# Fitting a helical minibinder to a ubiquinone methyltransferase

This site asks a binder to cover greasy side chains while accommodating the charges around them. The target, 3-demethylubiquinone-9 3-methyltransferase from Hyphomicrobiales, offers a sheet bearing isoleucine, histidine and tryptophan, with a methionine-rich loop on one side and lysines and aspartates on the other.

Target sequence: MKVLANIDFDGDCREAFTSYAEIVGGEIKAMISHRDMPGMAGDVQEDQKDRIIHAWIDIGDQALMGQDMQDFSGRKGMGVTVAADTKDEAKRIFDALADGGSVQIPFGEQPWSKGFGLLNDRWGVTWVIDTADAA

Starting binder, 92 residues: MEDLSFEDALRLVALAKRYARRARRSGEPSEYDREIAEVLEEAVRRLAKRHGMPPEELYERAPEVVDTSFLRRLLRAVHIEWWRRRRRRRRR

Backbone model:
């Protein structure tokens, strides 16, 4: 069984996914727009040609998918969790994702975690950042 | 992908043509490029067998245009299969 998330955007997928890959140390394997497959979707309007049809980031043995949806209506009741190996790495990721966004729960110690935080990034994606360090 | 209607199968073949062209034009195609092309080529061979025709006929009949919604689904499916094959190989 495999489970993968797909994150929809309204034009920001390339910028968001490029930033995510840098922040979490992932590798962009696909970033496909209509301009990368010219004519394949017919006569696409010029202002839509750079929207992303499919994006893929490898993150170790995991992955995230993304796209720019034509009829985007927002995100509700969802988020992505990063459980970084150490508190220092979790803090770095939290601060980088929070830049230009908003913080719901500041990164810090909780009864269940050495480092935990909740944020909305500048593209409106919600992130839970946790520390997986068992010791 | 093996359960596609004949018309939907031709749309997958259209995508396979684009990736095959990309792989041939690169002097040293990336591991990703080779692996995606292999996923698509195998899918084309299975569809050709299912529909009782040579793969060359599918490539000849493939449409030039695929609607965006279907293209998104094809790209997602191909990359999920590519990722499954990679993980099985690496865990062995």
């Amino acid at each position: 069984m495999k489970v993968l998330a797909n994150i929809d955007f309204d034009g920001d997928c390339r910028e968001a996914f490029t930033s995510y890959a840098e922040i979490v140390g992932g590798e962009i394997k696909a970033m496909i727009s209509h301009r990368d497959m010219p004519g394949m979707a017919g006569d696409v309007q010029e202002d839509q040609k750079d929207r992303i049809i499919h994006a893929w980031i490898d993150i170790g043995d995991q992955a995230l998918m993304g796209q720019d949806m034509q009829d985007f209506s927002g995100r509700k009741g969802m988020g992505v969790t990063v459980a970084a190996d150490t508190k220092d790495e979790a803090k770095r990721i939290f601060d980088a994702l929070a830049d230009g966004g908003s913080v719901q729960i500041p990164f810090g110690e909780q009864p269940w975690s050495k480092g935990f935080g909740l944020l909305n990034d500048r593209w409106g994606v919600t992130w839970v950042i946790d520390t997986a360090d068992a010791a | 992908m093996e359960d596609l209607s004949f018309e939907d199968a031709l749309r997958l073949v259209a995508l396979a043509k684009r990736y095959a062209r990309r792989a041939r034009r690169s002097g040293e195609p990336s591991e990703y490029d080779r692996e995606i092309a292999e996923v698509l080529e195998e899918a084309v061979r299975r569809l050709a067998k299912r529909h009782g025709m040579p793969p060359e006929e599918l490539y000849e009949r493939a449409p030039e245009v695929v609607d965006t919604s279907f293209l998104r689904r094809l790209l997602r499916a191909v990359h999920i299969e590519w990722w499954r094959r990679r993980r099985r190989r690496r865990r062995r």

The binder lays helix 4 across the sheet, while helix 1 and a connecting loop meet the methionines. All structures and binding outcomes here are computed, and none is measured. Each step edits the parent sequence, meaning the best design so far.

## The W56 edge and the methionine loop

The first step is W83->H, replacing a helix 4 tryptophan that rests on target K2, W56 and Q62. In the prediction, the change seems to do next to nothing, and the parent stays. Histidine keeps only the W56 contact, suggesting that the large ring's extra reach contributes little.

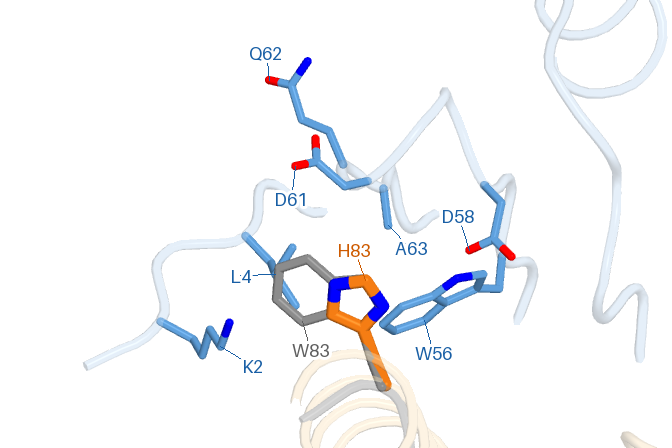
W83->H near target K2, W56 and Q62, with the old side chain gray, the new one orange and target residues blue. Here and below, any dashes link polar atoms that lie close in one sampled model; the text follows the consensus of the predictions, so the two can differ.

L15->F enlarges a helix 1 residue lying against target M37 and M40. Per the model, this probably leaves recognition of the target intact, and it is not adopted. Phenylalanine touches only M37, while binder V65 picks up M40, so the nonpolar cover appears simply to be redistributed.

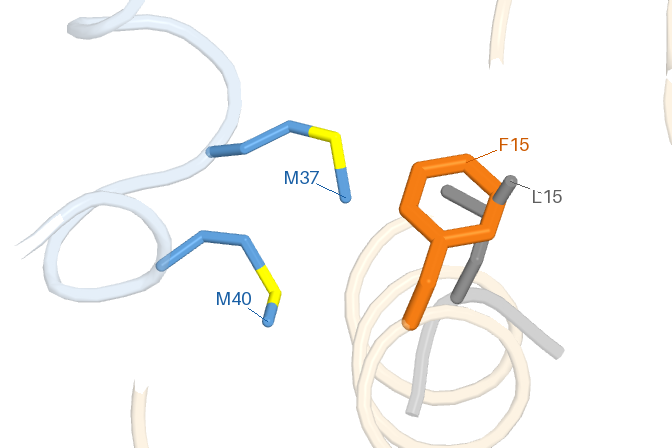
L15->F beside target M37 and M40.

The binder is next altered by W83->M, again removing the ring from target K2, W56 and Q62. Its predicted grip stays about as it was, as does the parent sequence. Methionine reaches target L4 and W56. Both replacements preserve the W56 contact, which may be all this position needs.

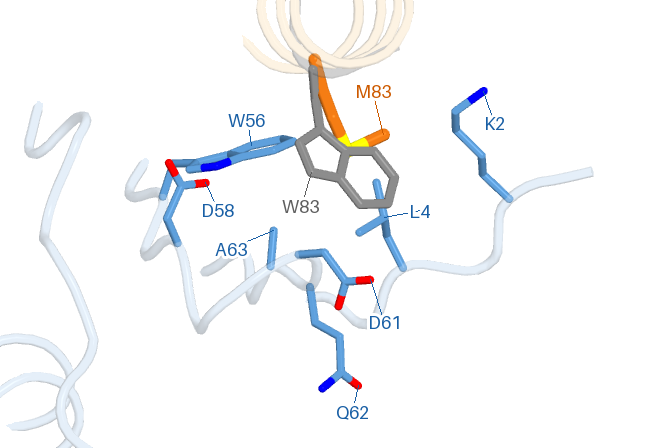
W83->M among target K2, L4 and W56.

R84->E reverses the charge of a helix 4 residue with no steady target contact. The change seems to help predicted binding and enters the parent sequence. Glutamate forms a salt bridge with target K2, and binder R87 no longer sits close to that lysine. An acid plausibly suits this spot because the arginine-rich helix otherwise presents positive charge to a positive residue.

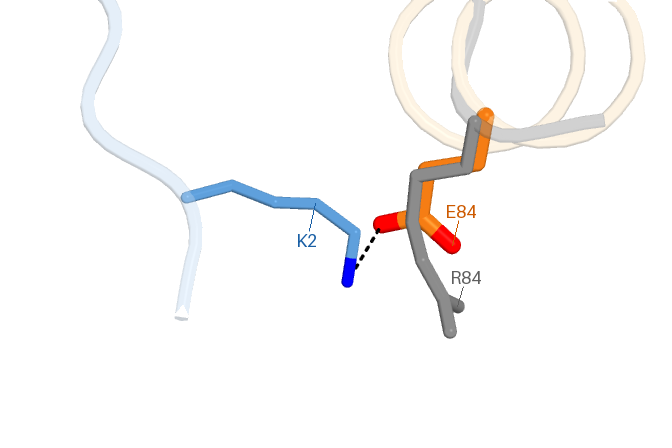
R84->E beside target K2.

## The sheet face and its flanks

L75->I/R76->G/R86->Q changes helix 4 in three places. Binder L75 lies on target I53 and H54; R76 contacts H54 and M65 and hydrogen-bonds to Q67; R86 pairs with D58. Per the model, the set probably impairs recognition severely, so it is discarded. Isoleucine retains the leucine's partners and adds target M37, but glycine only grazes H54 and glutamine loses the salt bridge. The lost arginine interactions and glycine's poor helix propensity are likely causes, though the edits cannot be separated.

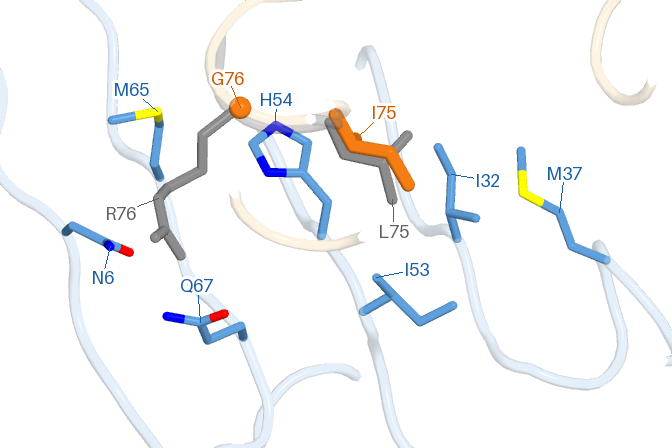
L75->I/R76->G near target I53, H54, M65 and Q67.

The binder is altered by L15->Y/E64->Y, at the leucine on target M37 and M40 and a loop glutamate that skims G39 and M40. Its modelled grip is about the same, and neither edit is kept. Y15 touches M37 alone, as phenylalanine did, and binder V65 and V66 cover M40. Y64 remains peripheral, so the added rings apparently find little more to bury.

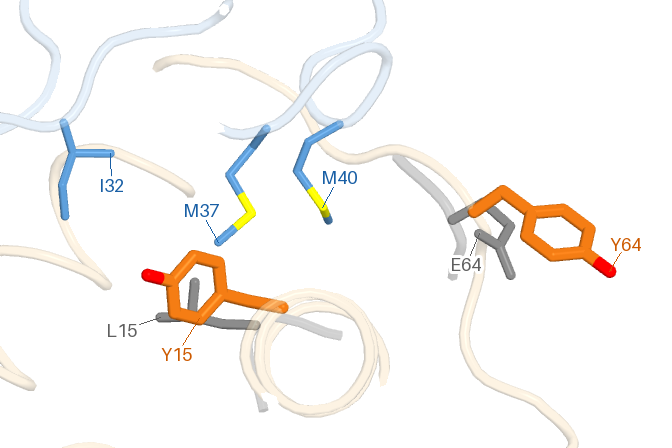
L15->Y/E64->Y, with target I32, M37 and M40.

In H79->L/E84->Q, the histidine starts against target H54 and W56, and the glutamate is paired with K2. The change seems to hurt badly in the prediction and is dropped. The model cannot place this binder reliably, so there are no new contacts to read. Losing a polar ring at the center, the charge pair at the edge, or both could be responsible.

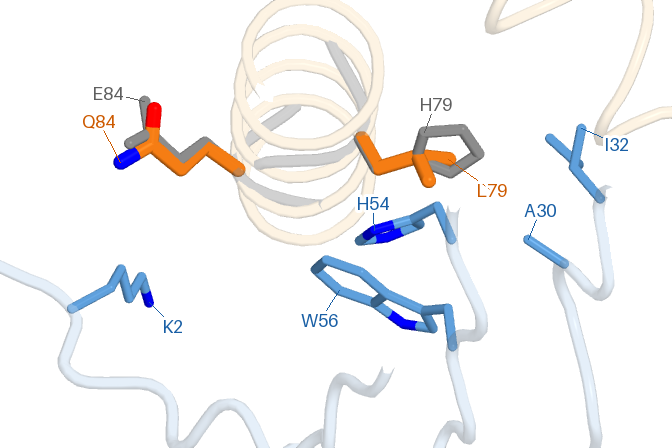
H79->L/E84->Q, with target K2, H54 and W56.

I80->R puts a charge where the binder's isoleucine sits on target W56 and M65. Per the model, it probably impairs recognition, and isoleucine stays. Arginine merely brushes target L4 and W56, suggesting that a long, charged chain covers this nonpolar patch poorly.

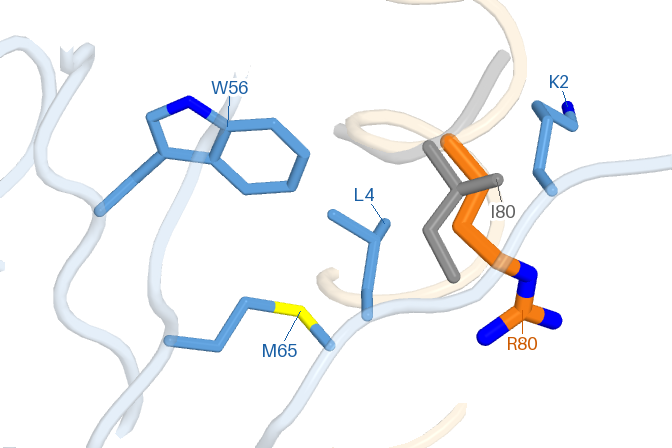
I80->R near target L4, W56 and M65.

The binder is then altered by I80->Y, at the same contact with target W56 and M65. Its predicted grip is loosened, and the edit is set aside. Tyrosine turns toward target K2 and L4, hydrogen-bonding to the K2 backbone. Both larger residues give up close packing on W56, so a compact hydrophobe appears to fit best here.

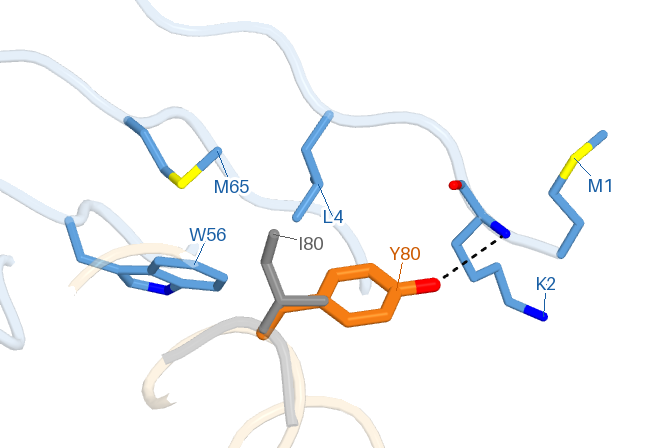
I80->Y among target K2, L4, W56 and M65.

## The rim near K29 and D36

R25->K exchanges basic residues at a helix 1 position with no consistent target contact. The change seems to do nothing appreciable to predicted binding, leaving the parent in place. Lysine likewise stays clear of the target, as expected for a conservative swap outside the interface.

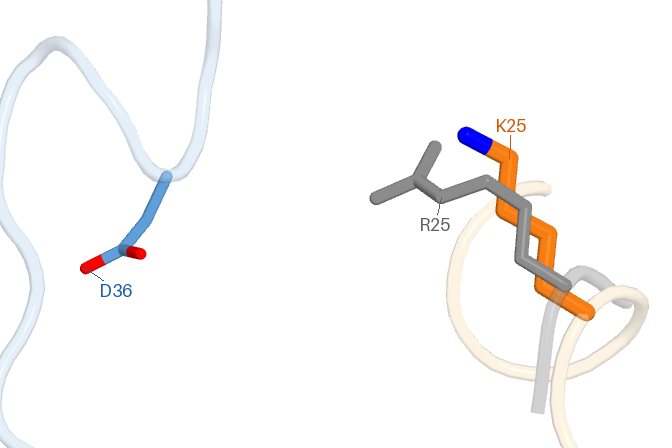
R25->K, with target D36.

Y32->E replaces a helix 2 tyrosine that leans on target A30. Per the model, recognition is probably left intact, and the edit is not carried forward. Glutamate forms a salt bridge with target K29. An exposed ion pair may only just repay its desolvation and the loss of the ring.

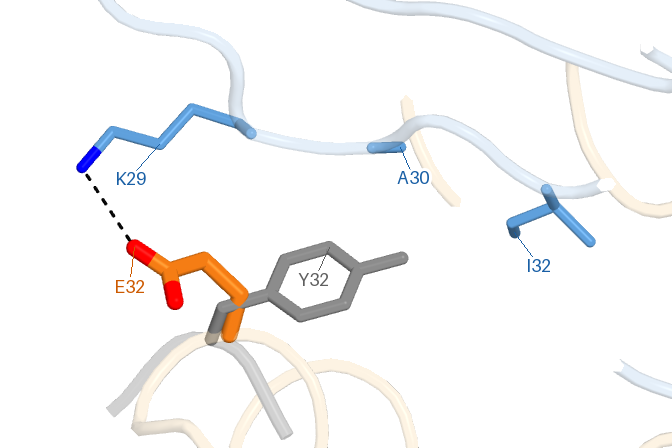
Y32->E beside target K29, A30 and I32.

The binder is altered by R22->K/Y32->M, where the arginine grazes target D36 and the tyrosine again starts on A30. Its computed grip weakens, and the pair is dropped. K22 has no steady partner, M32 lies against target K29, and binder W82 loses target W56. Since glutamate was tolerated at 32, losing tyrosine is an insufficient explanation, and the contacts leave the cause unclear.

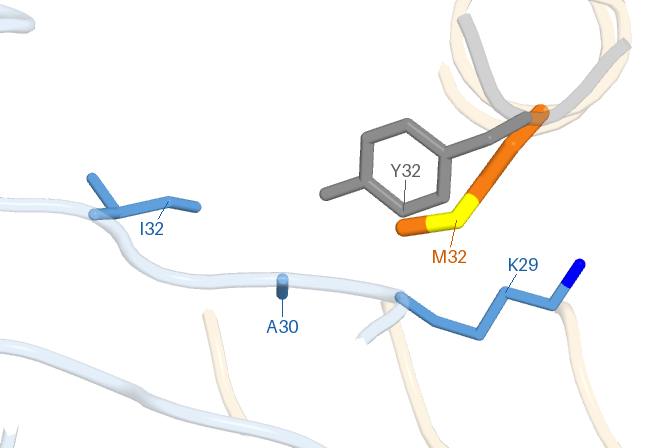
Y32->M beside target K29, A30 and I32.

## The D61 loop and the I53 patch

R18->N/W83->H/R87->L spans both ends of the site. Binder R18 hydrogen-bonds to the backbone of target M37 and P38 and rests on M40; W83 covers K2, L4 and W56; R87 just reaches D61. The change seems to help in the model, and all three edits join the parent sequence.

N18 lies against target M37 and M40, H83 keeps W56 and hydrogen-bonds to K2, and L87 rests on D61. Binder R90 now forms a salt bridge with D61 and a hydrogen bond to the target's G60 backbone. Better seating of the helix end, with less positive charge near K2, could explain the gain. H83 alone was neutral in the earlier background, and no single edit can be credited.

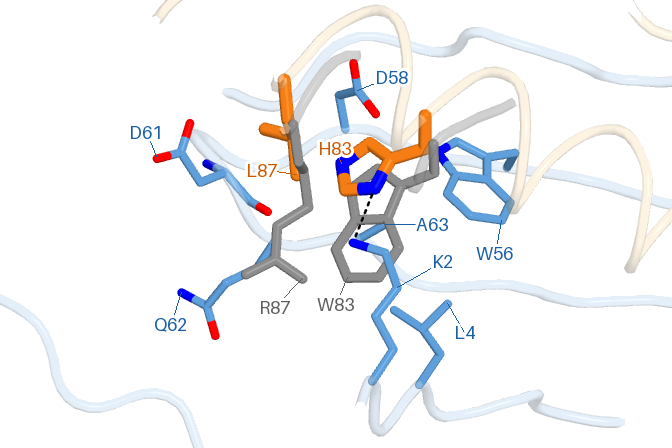
W83->H/R87->L near target K2, W56 and D61.

Next comes A14->L/L71->Q/R90->H. Binder A14 skims target M40, L71 nestles against M40 and I53, and R90 holds G60 and D61. Per the model, the combination probably impairs recognition greatly, and it is discarded. L14 gains packing on G39 and M40, and Q71 keeps the leucine's neighbors while hydrogen-bonding to the M40 backbone. However, binder V66 loses its own backbone bond to M40, and H90 makes no steady contact. Crowding the loop, burying an amide and losing the salt bridge could each contribute.

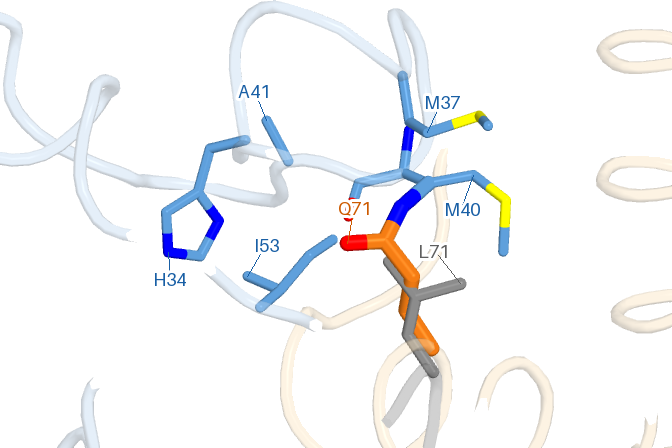
L71->Q near target M40 and I53.

The binder is altered by L15->R/R72->G/E84->D. Here L15 touches target M40, R72 lies on I53 and M69 and bonds to the D68 backbone, and E84 pairs with K2. The predicted grip is loosened sharply, and the parent stands. No dependable binding arrangement emerges. A charge against methionine, a glycine within the helix and a shorter reach to K2 are all plausible liabilities, but none is isolated.

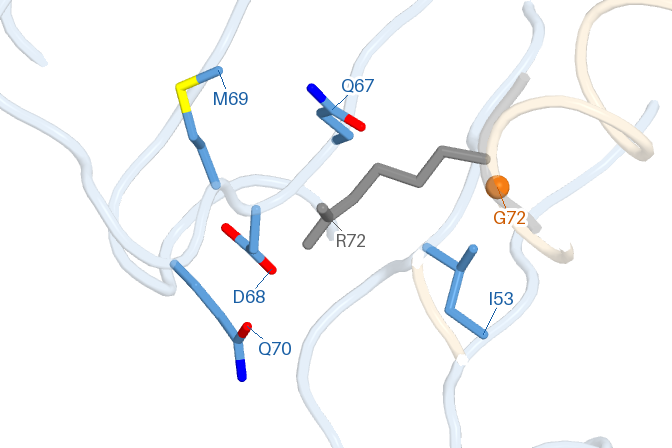
R72->G, with target I53, D68 and M69.

L47->N/T68->I combines a helix 2 position lacking steady target contact with a helix 4 threonine that touches target H34. The change seems to help predicted binding, and both edits are kept. N47 remains off the interface, while I68 retains H34 and extends to target A41 and I53. Isoleucine preserves threonine's branching and adds nonpolar surface, making it the likelier contributor, although it is not tested alone.

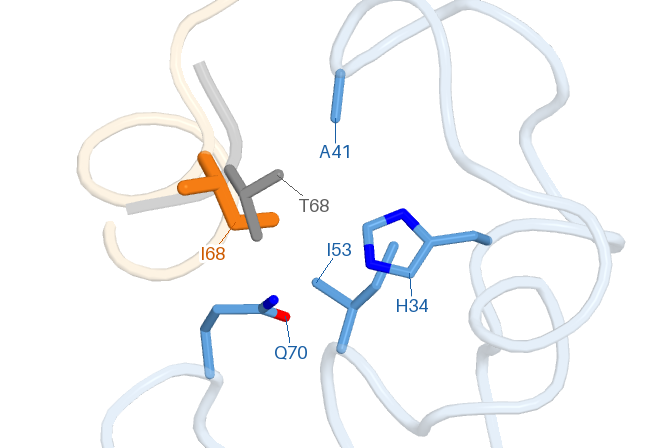
T68->I among target H34, A41 and I53.

## What the target wants

The best design carries R18->N/L47->N/T68->I/W83->H/R84->E/R87->L. Its interface is confidently modelled, and it is predicted to bind far better than the starting design.

Final sequence: MEDLSFEDALRLVALAKNYARRARRSGEPSEYDREIAEVLEEAVRRNAKRHGMPPEELYERAPEVVDISFLRRLLRAVHIEWHERRLRRRRR

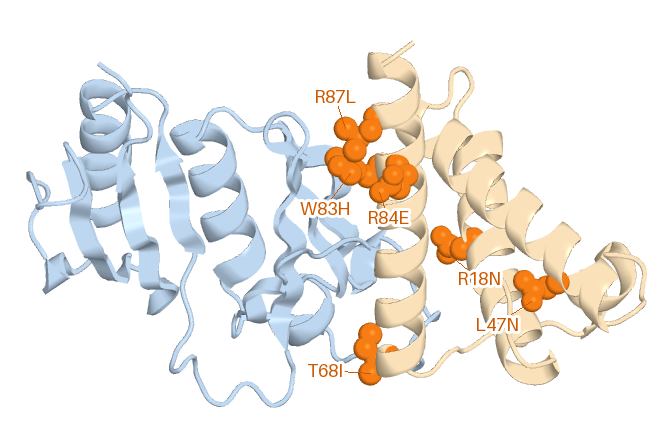
The final complex, with the target pale blue, the binder pale orange and side chains that differ from the start as orange spheres.

The predictions favor a nonpolar stripe on helix 4: binder I68, L71 and L75 around target I53, and a compact I80 on W56. Binder H79 lies against target H54 and W56, while position 83 tolerates tryptophan, methionine or histidine. At the target's methionine loop, they favor leucine or an aromatic at binder position 15, with V66's backbone bond to M40 preserved.

Around this core, the favored design has binder R72 and R76 hydrogen-bonding to the target's D68 backbone and Q67, and R86, R90 and R91 facing the acidic D58 and D61. Glutamate is preferred to arginine at binder position 84, beside target K2, although the final model shows packing there without the salt bridge.

The predictions disfavor arginine or tyrosine at binder position 80. Less certainly, since the evidence comes from combined edits, they warn against glycine in helix 4, polar residues at 15 or 71 that lack a nonpolar ring, and replacing H79 or the arginines that reach the target's aspartates.